An antibody Fv facing a charged helix end and a strand edge of 6-carboxy-5,6,7,8-tetrahydropterin synthase

The site considered here, on the 6-carboxy-5,6,7,8-tetrahydropterin synthase of Taylorella equigenitalis, sets a binder two chemical problems at once. One part is densely charged: arginines and acids lie side by side along helices and the loop that follows, so a side chain that satisfies one of them may sit close to another of the same charge. The other part is a strand edge and neighbouring loops, largely nonpolar, with exposed backbone that can accept or offer hydrogen bonds. The binder is an antibody Fv, with a heavy and a light chain, and each residue is numbered sequentially along its own chain. All structures and all effects on binding described here come from computed models; none has been measured at the bench.

Target sequence: MKVVKTFNFDIAHLLDGHDGKCKNLHGHTYRLEVEVAGPVIEDGPKKGMVIDFADLKSVVDDLIIARMDHAFLYDSTNERETAIAQLLEGWNMKTYPFKHRTTAENISRHIFDLLRERLEGVNRVRLWETPSSYSECTFDDEI

Starting heavy and light chains: VH: EVQLQQSGAELVRPGALVKLSCKASGFRFSNFLLHWVKQRPEQGLELIGWIRMNSGKTIYDPKFQDKASITADTSSNTAYLQLSSLTSEDTAVYYCARINPLRFDYWGQGTTLTVSS VL: DIKMTQSPSSMSASLGESVTITCKASRDIDGFLSWYQQKPWKSPKTLIYYADRLDDGVPSRFSGSGSGQDYSLTISSLESDDTATYYCLQDYEYPWTFGSGTKLELK

Here is the predicted structure of the unmutated complex.
């Protein structure tokens, strides 16, 4: 059995060294889909559910939304992106470091890995950059 | 009621292999993650690892990758920790613990392993 | 790996006093820190998670605080039942790592 919950969050970033428009500071409104798969719970107040959507919402809000929404996402291994983050932090603005370039692929993989450490049945994460384009991470991508 | 019941104390010789068990009641491993934790007086608590049920992939702290093997039997709702090539450094209390997304909310009673020559 | 430096390693205090135990992370862990109490011969028990959230059934005299790299557990109005070892745990980045523990004894 599978259940899916959708979330939204806004970010700003740049891809330092990109040969196109993404080298410039810009924003995204991401749509995030989180899919949980597994057998239904057999006993207790959550009986008949794969996961309670309120519990799923709480975890995703704490691990992802609260930390990334309205943040400057940056590659902490990149000197220019880190310098921008330090400036923003000095102004008490919100930042979020990655250990890789902040592409949709890397962001979706990061989100997937964070959720899988906490929730048994996290099956798929899908991150939409536009209404027509997304990056997707599944457990098959964990080789 | 959630409970984690661990197997009894073990006294073993160096070089041996041991398999510790943790039986869950009140929940299924297919719905929740279970971790193994080692405790020694001087070293405190150390996370060993856990298993992802949907992929079968085991995740270990690198310090335990060549020491520990974590498995589960879904039919008996029991998780296992196998420790190989035992030395005196493996003498410890071993716990199983359930993650409730942001914390370990239930712990087994612990299994004492003594490796004695 | 993120190293957790917990201090003090041991302490003695009197009934009714307040004590503070600290954990410093080697990197920013963004509030992903929990505190566990372990009484002699017992398994650990959660006190605080996500830096400052009190777990169910834990007395309000326990409190957590901190951000970034620096975190504290405060126990106000010590009771005899608080004789235990206290551990912090960071769960920001795998492998998740514990502090070395603080043994609290009442005089």
């Amino acid at each position: 059995m599978k259940v899916v919950k959708t979330f939204n969050f806004d970010i700003a970033h740049l891809l330092d060294g990109h040969d196109g428009k993404c080298k410039n500071l810009h924003g995204h409104t991401y749509r995030l889909e989180v899919e949980v798969a597994g057998p239904v719970i057999e006993d207790g107040p959550k009986k008949g559910m794969v996961i309670d959507f309120a519990d799923l919402k709480s975890v995703v809000d704490d691990l992802i939304i609260a930390r990334m929404d309205h943040a400057f996402l940056y590659d902490s291994t990149n000197e220019r992106e880190t310098a921008i983050a330090q400036l923003l932090e000095g102004w008490n603005m919100k930042t979020y470091p990655f250990k890789h370039r902040t592409t949709a692929e890397n962001i979706s993989r990061h989100i997937f890995d964070l959720l899988r450490e906490r929730l048994e049945g996290v099956n798929r994460v899908r991150l939409w950059e536009t209404p027509s384009s997304y990056s997707e991470c599944t457990f098959d991508d964990e080789i | 009621e959630v409970q984690l019941q661990q197997s009894g104390a073990e006294l073993v010789r160096p070089g041996a292999l041991v398999k510790l068990s943790c039986k869950a009641s009140g929940f299924r491993f297919s719905n929740f993650l279970l971790h193994w934790v080692k405790q020694r007086p001087e070293q405190g608590l150390e996370l060993i690892g856990w298993i992802r049920m949907n992929s079968g992939k085991t995740i270990y702290d690198p310090k335990f990758q060549d020491k520990a093997s974590i498995t589960a039997d879904t039919s008996s709702n029991t998780a296992y920790l196998q420790l190989s090539s035992l030395t005196s450094e493996d003498t410890a209390v071993y716990y199983c613990a359930r993650i409730n997304p942001l914390r370990f909310d239930y712990w087994g009673q612990g299994t004492t392993l003594t490796v004695s020559s | 790996d993120i190293k957790m430096t917990q201090s003090p390693s041991s302490m003695s205090a009197s009934l009714g006093e307040s004590v503070t135990i600290t954990c410093k992370a080697s990197r920013d862990i963004d509030g992903f820190l929990s505190w566990y109490q372990q009484k002699p011969w017992k398994s650990p028990k959660t006190l605080i998670y996500y830096a400052d959230r009190l777990d169910d059934g834990v007395p309000s005299r326990f409190s957590g605080s901190g951000s970034g790299q620096d975190y504290s557990l405060t126990i106000s109005s010590l009771e005899s039942d608080d004789t235990a070892t206290y551990y912090c745990l960071q769960d920001y980045e795998y492998p998740w790592t514990f502090g070395s523990g603080t043994k609290l004894e009442l005089k």

In the starting model, the light chain covers target Asp62, Leu63, Arg67 and Arg118, while the heavy chain spans the stretch from Arg116 to Glu120 and reaches Pro39. Each candidate below is compared with the parent sequence, meaning the best design up to that point.

The first candidate carries light D30E, in the first light-chain loop, and it scores far below the parent sequence. Asp30 forms a salt bridge with target Arg67. Glutamate keeps the negative charge but is longer, and the model finds no reliable placement for the variant. The added length may be poorly tolerated here, though without a trustworthy pose this stays a guess. The parent is unchanged.

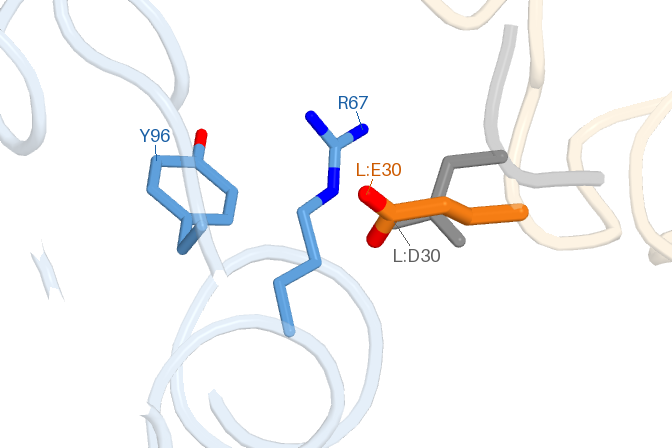
Close-up of light D30E with target Arg67 and Tyr96; the old side chain is gray, the new one orange and the target's residues blue. Only one of the repeated predictions is pictured each time, with dashes for its possible hydrogen bonds; the discussion ignores those that don't recur across predictions.

Light D91T, in the third light-chain loop, is likewise far inferior by the score. In the parent, Asp91 pairs its charge with target Arg118 and also hydrogen-bonds to it through its own backbone. Threonine is polar but uncharged, so it cannot form the salt bridge, which probably accounts for at least part of the predicted loss. The variant's own contacts cannot be read, because its modelled pose is unreliable. Asp91 stays.

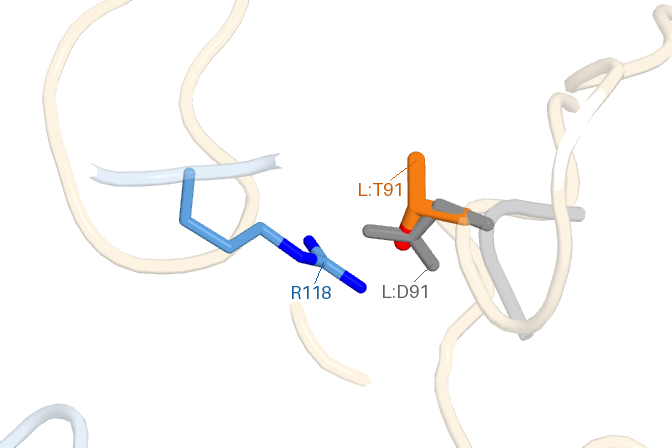
Close-up of light D91T, laid onto the earlier design's pose, with target Arg118.

The next candidate, heavy P101L, is expected to enhance affinity and becomes the parent sequence. Pro101, in the third heavy-chain loop, rests against target Val59 and has a backbone hydrogen bond to Arg118. Leu101 keeps a backbone link to Arg118 but now lies against Leu119. The whole pose shifts: heavy Arg28 gains side-chain hydrogen bonds to the backbone of Pro39 and Val50 and a contact with Ile41, while heavy Ser30 and Asn31 lose Pro39. Leucine's larger nonpolar side chain plausibly suits Leu119, but the shift in pose may matter as much.

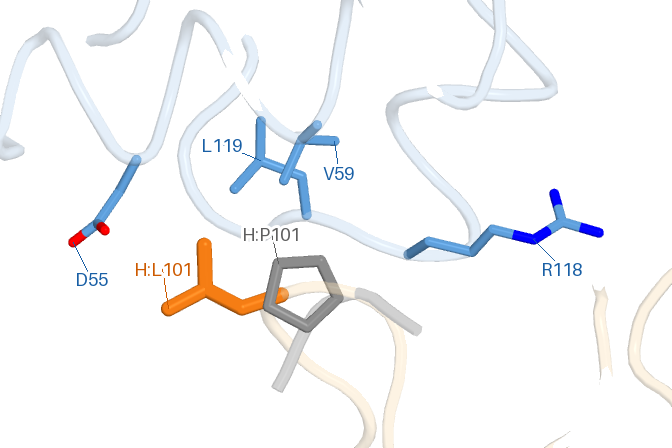
Close-up of heavy P101L with target Asp55, Val59, Arg118 and Leu119.

Heavy F32P, in the first heavy-chain loop, also scores above its parent and is carried forward. Neither Phe32 nor Pro32 makes more than marginal contact with target Glu120, so the predicted gain does not come from direct packing. Around it, heavy Leu33 acquires a backbone hydrogen bond to Glu120, heavy Ser55 one to Glu142, and heavy Arg98 settles against Glu120; heavy Phe29, however, loses Val36, Ala37 and Gly38. Proline's rigidity may favour a different loop shape, an inference the contacts cannot confirm.

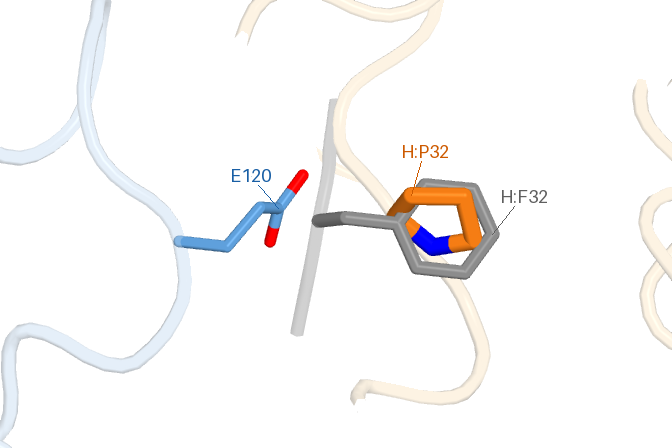
Close-up of heavy F32P with target Glu120.

One position along, heavy L33W is expected to reduce affinity. The parent's Leu33 holds Glu120 through its backbone, and Trp33 keeps that bond while adding packing against target Arg116 and Glu117. Elsewhere, heavy Arg52 loses its hydrogen bond to the backbone of Arg116, and heavy Ser55 and Lys57 lose Glu142. The bulk of the indole probably disturbs these neighbours more than its own contacts repay. Leucine is retained.

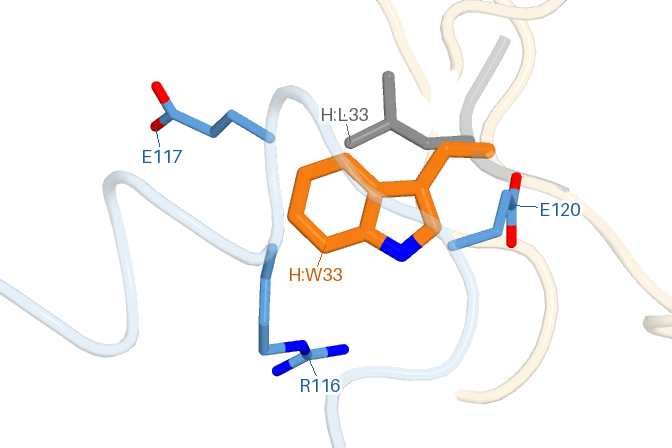
Close-up of heavy L33W with target Arg116, Glu117 and Glu120.

Heavy N54F, in the second heavy-chain loop, leaves the score essentially where it was, and the parent sequence stands. Asn54 sits at the margin, hardly meeting target Phe139, whereas Phe54 stacks against it. The model also loses the contact of heavy Arg28 with Pro39 and the hydrogen bond of heavy Ser55 to Glu142. The new aromatic contact may simply be offset by these losses.

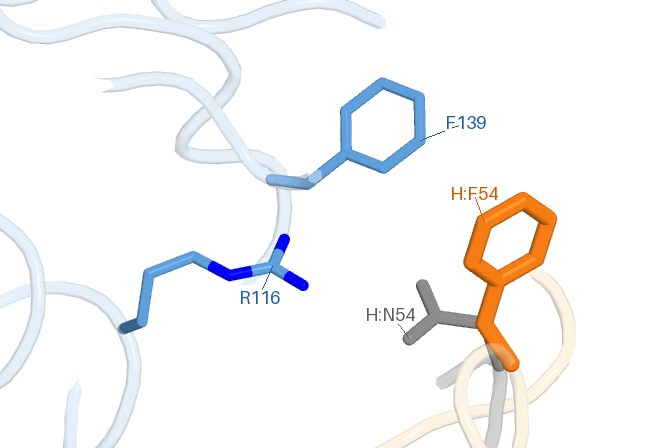
Close-up of heavy N54F with target Arg116 and Phe139.

A return to position 32 gives heavy P32E, which scores below the parent sequence and is dropped. Where Pro32 hardly meets target Glu120, Glu32 lies against it, acid beside acid. Heavy Phe29 recovers its strand contacts, but heavy Arg52 loses the backbone of Arg116, heavy Ser55 loses Glu142 and heavy Leu102 loses Asp62. Repulsion between like charges is the likeliest reason for the predicted decline.

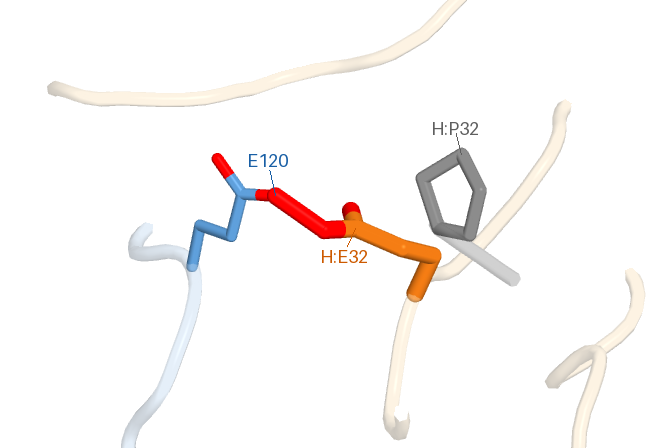
Close-up of heavy P32E with target Glu120.

With heavy S55G the predicted affinity is practically unaltered, and the mutation is not kept. Ser55 hydrogen-bonds to target Glu142; Gly55 has no side chain to do so and makes no lasting contact. Heavy Lys57 also leaves Glu142, while heavy Phe29 regains Val36 and Gly38. The hydrogen bond to Glu142 therefore seems to contribute little, or its loss is compensated.

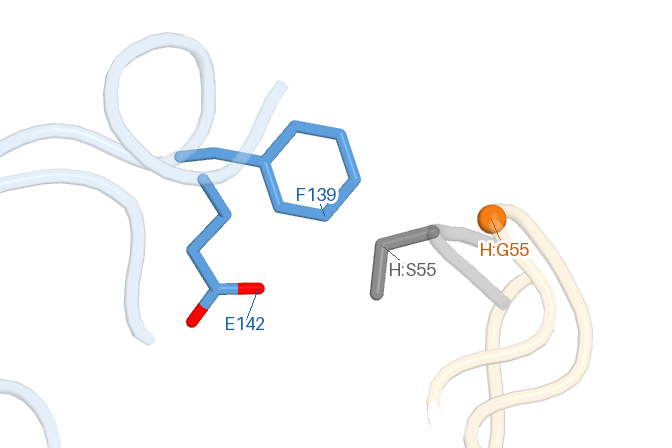
Close-up of heavy S55G with target Phe139 and Glu142.

Heavy N31D, back in the first heavy-chain loop, is superior by the score and is adopted. In the parent, Asn31 has no stable partner on the target; Asp31 forms a salt bridge with Arg116. Heavy Phe29 again covers Val36, Ala37 and Gly38, although the Glu142 contacts of heavy Ser55 and Lys57 and the Asp62 contact of heavy Leu102 disappear. A negative charge placed beside an arginine is the natural explanation.

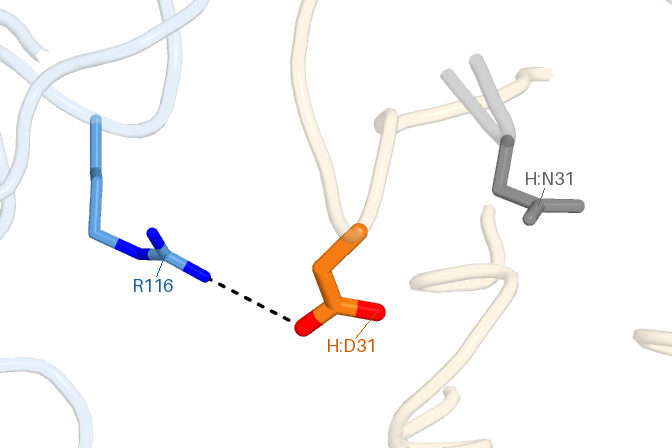
Close-up of heavy N31D, with the old binder laid onto the new pose, and target Arg116.

Heavy R98L, at the start of the third heavy-chain loop, falls far below the parent sequence. Arg98 lies against target Glu120, and Leu98 finds no steady contact. Heavy Arg52 forms a salt bridge with Glu120 in the variant, yet heavy Phe29 loses Val36 and heavy Leu101 loses Leu119. Replacing a positive side chain near an acid with a nonpolar one probably removes a favourable attraction. Arg98 remains.

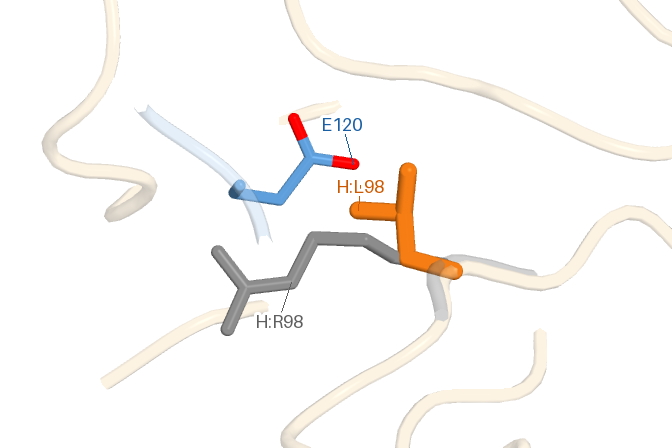
Close-up of heavy R98L with target Glu120.

Position 32 is revisited with heavy P32H, and the predicted affinity drops sharply, so proline stays. Pro32 has only marginal contact with target Glu120, and the histidine variant yields no dependable pose. The contacts offer no explanation for the size of the loss.

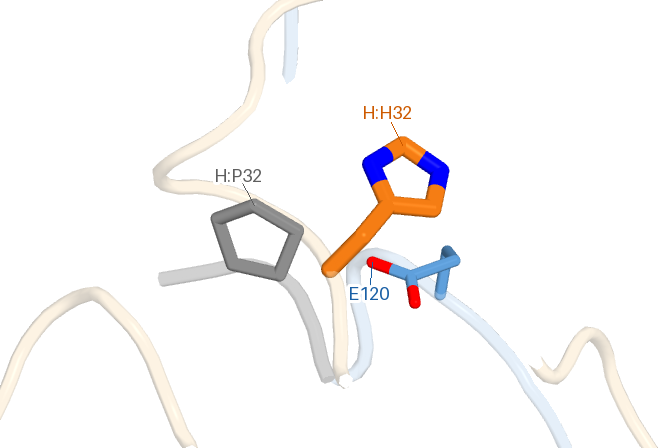
Close-up of heavy P32H, laid onto the earlier design's pose, with target Glu120.

Heavy R52E, in the second heavy-chain loop, is far inferior by the score and is rejected. Arg52 looks misplaced, since it lies near target Arg116, a like charge; yet its side chain packs there and hydrogen-bonds to that residue's backbone. Glu52 does not pair with Arg116 and instead comes close to Glu142, another acid. New hydrogen bonds, from the backbone of heavy Asp31 to Arg116 and from light Arg53 to Ser58, do not rescue the score. Loss of the arginine's contacts, together with the new like-charge approach, probably explains the result.

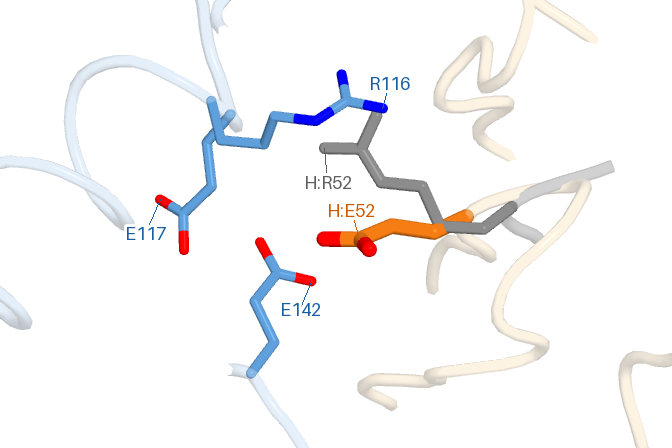
Close-up of heavy R52E with target Arg116, Glu117 and Glu142.

Heavy F29Q, in the first heavy-chain loop, is expected to reduce affinity, and the parent sequence holds. Phe29 spreads over target Val36, Ala37, Gly38, Glu120 and Gly121. Gln29 keeps the last two and adds a side-chain hydrogen bond to the backbone of Gly121, but abandons the strand; heavy Arg28 also exchanges its bonds to Pro39 and Val50 for one to Val40. A polar side chain is presumably a weaker match for this nonpolar strand.

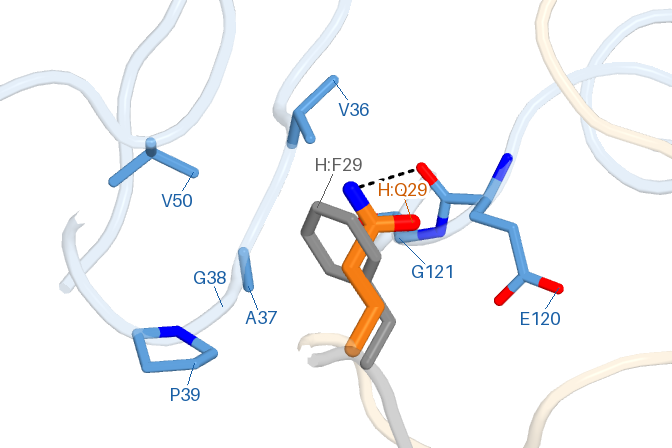
Close-up of heavy F29Q with target Val36, Ala37, Gly38, Pro39, Val50, Glu120 and Gly121.

The neighbouring change, heavy R28S, scores far below the parent sequence. Arg28 hydrogen-bonds through its side chain to the backbone of target Pro39 and Val50 and packs against Pro39 and Ile41. Ser28 retains only the contact with Pro39. The shorter side chain probably cannot span the same loops.

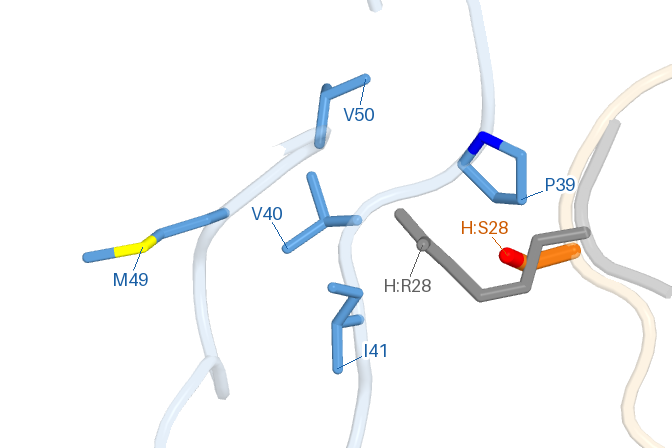
Close-up of heavy R28S with target Pro39, Val40, Ile41, Met49 and Val50.

The best design overall is therefore the one carrying heavy N31D/F32P/P101L. It scores far above the starting design, with moderate confidence in its modelled interface.

Final heavy and light chains: VH: EVQLQQSGAELVRPGALVKLSCKASGFRFSDPLLHWVKQRPEQGLELIGWIRMNSGKTIYDPKFQDKASITADTSSNTAYLQLSSLTSEDTAVYYCARINLLRFDYWGQGTTLTVSS VL: DIKMTQSPSSMSASLGESVTITCKASRDIDGFLSWYQQKPWKSPKTLIYYADRLDDGVPSRFSGSGSGQDYSLTISSLESDDTATYYCLQDYEYPWTFGSGTKLELK

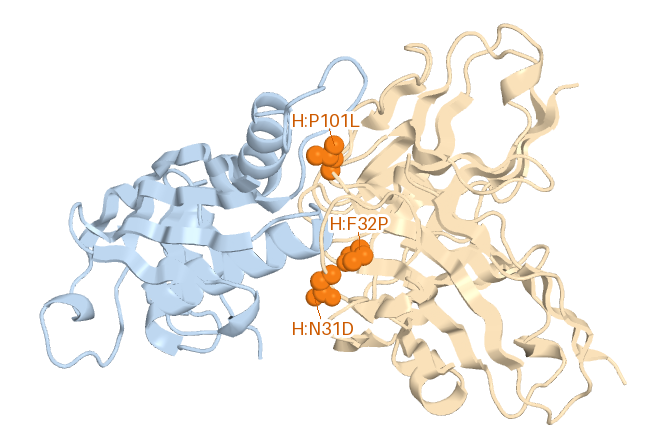
The whole final complex, with the target pale blue, the binder pale orange and the side chains that differ from the start shown as orange spheres.

Taken together, the predictions favour a binder that matches charge closely and reaches exposed backbone. Light Asp30 and Asp91 face target Arg67 and Arg118, and neither the longer acid tried at the first nor the neutral residue tried at the second is tolerated. Heavy Asp31 answers Arg116. Heavy Arg28 and Arg52 appear valuable for side chains that reach the target's backbone, the latter even beside a like charge, and heavy Arg98 suits the neighbourhood of Glu120. Heavy Phe29 supplies the aromatic surface that the strand from Val36 to Gly38 seems to want. Leucine is preferred to proline at heavy 101 and to tryptophan at heavy 33. At heavy 32, proline outscores phenylalanine, glutamate and histidine, for reasons that remain uncertain. Heavy 54 and 55 tolerate the changes tried and offer little leverage. What to avoid, on this evidence, is an acid near Glu120 or Glu142, excess bulk at heavy 33, and the loss of a charged side chain that already has a partner.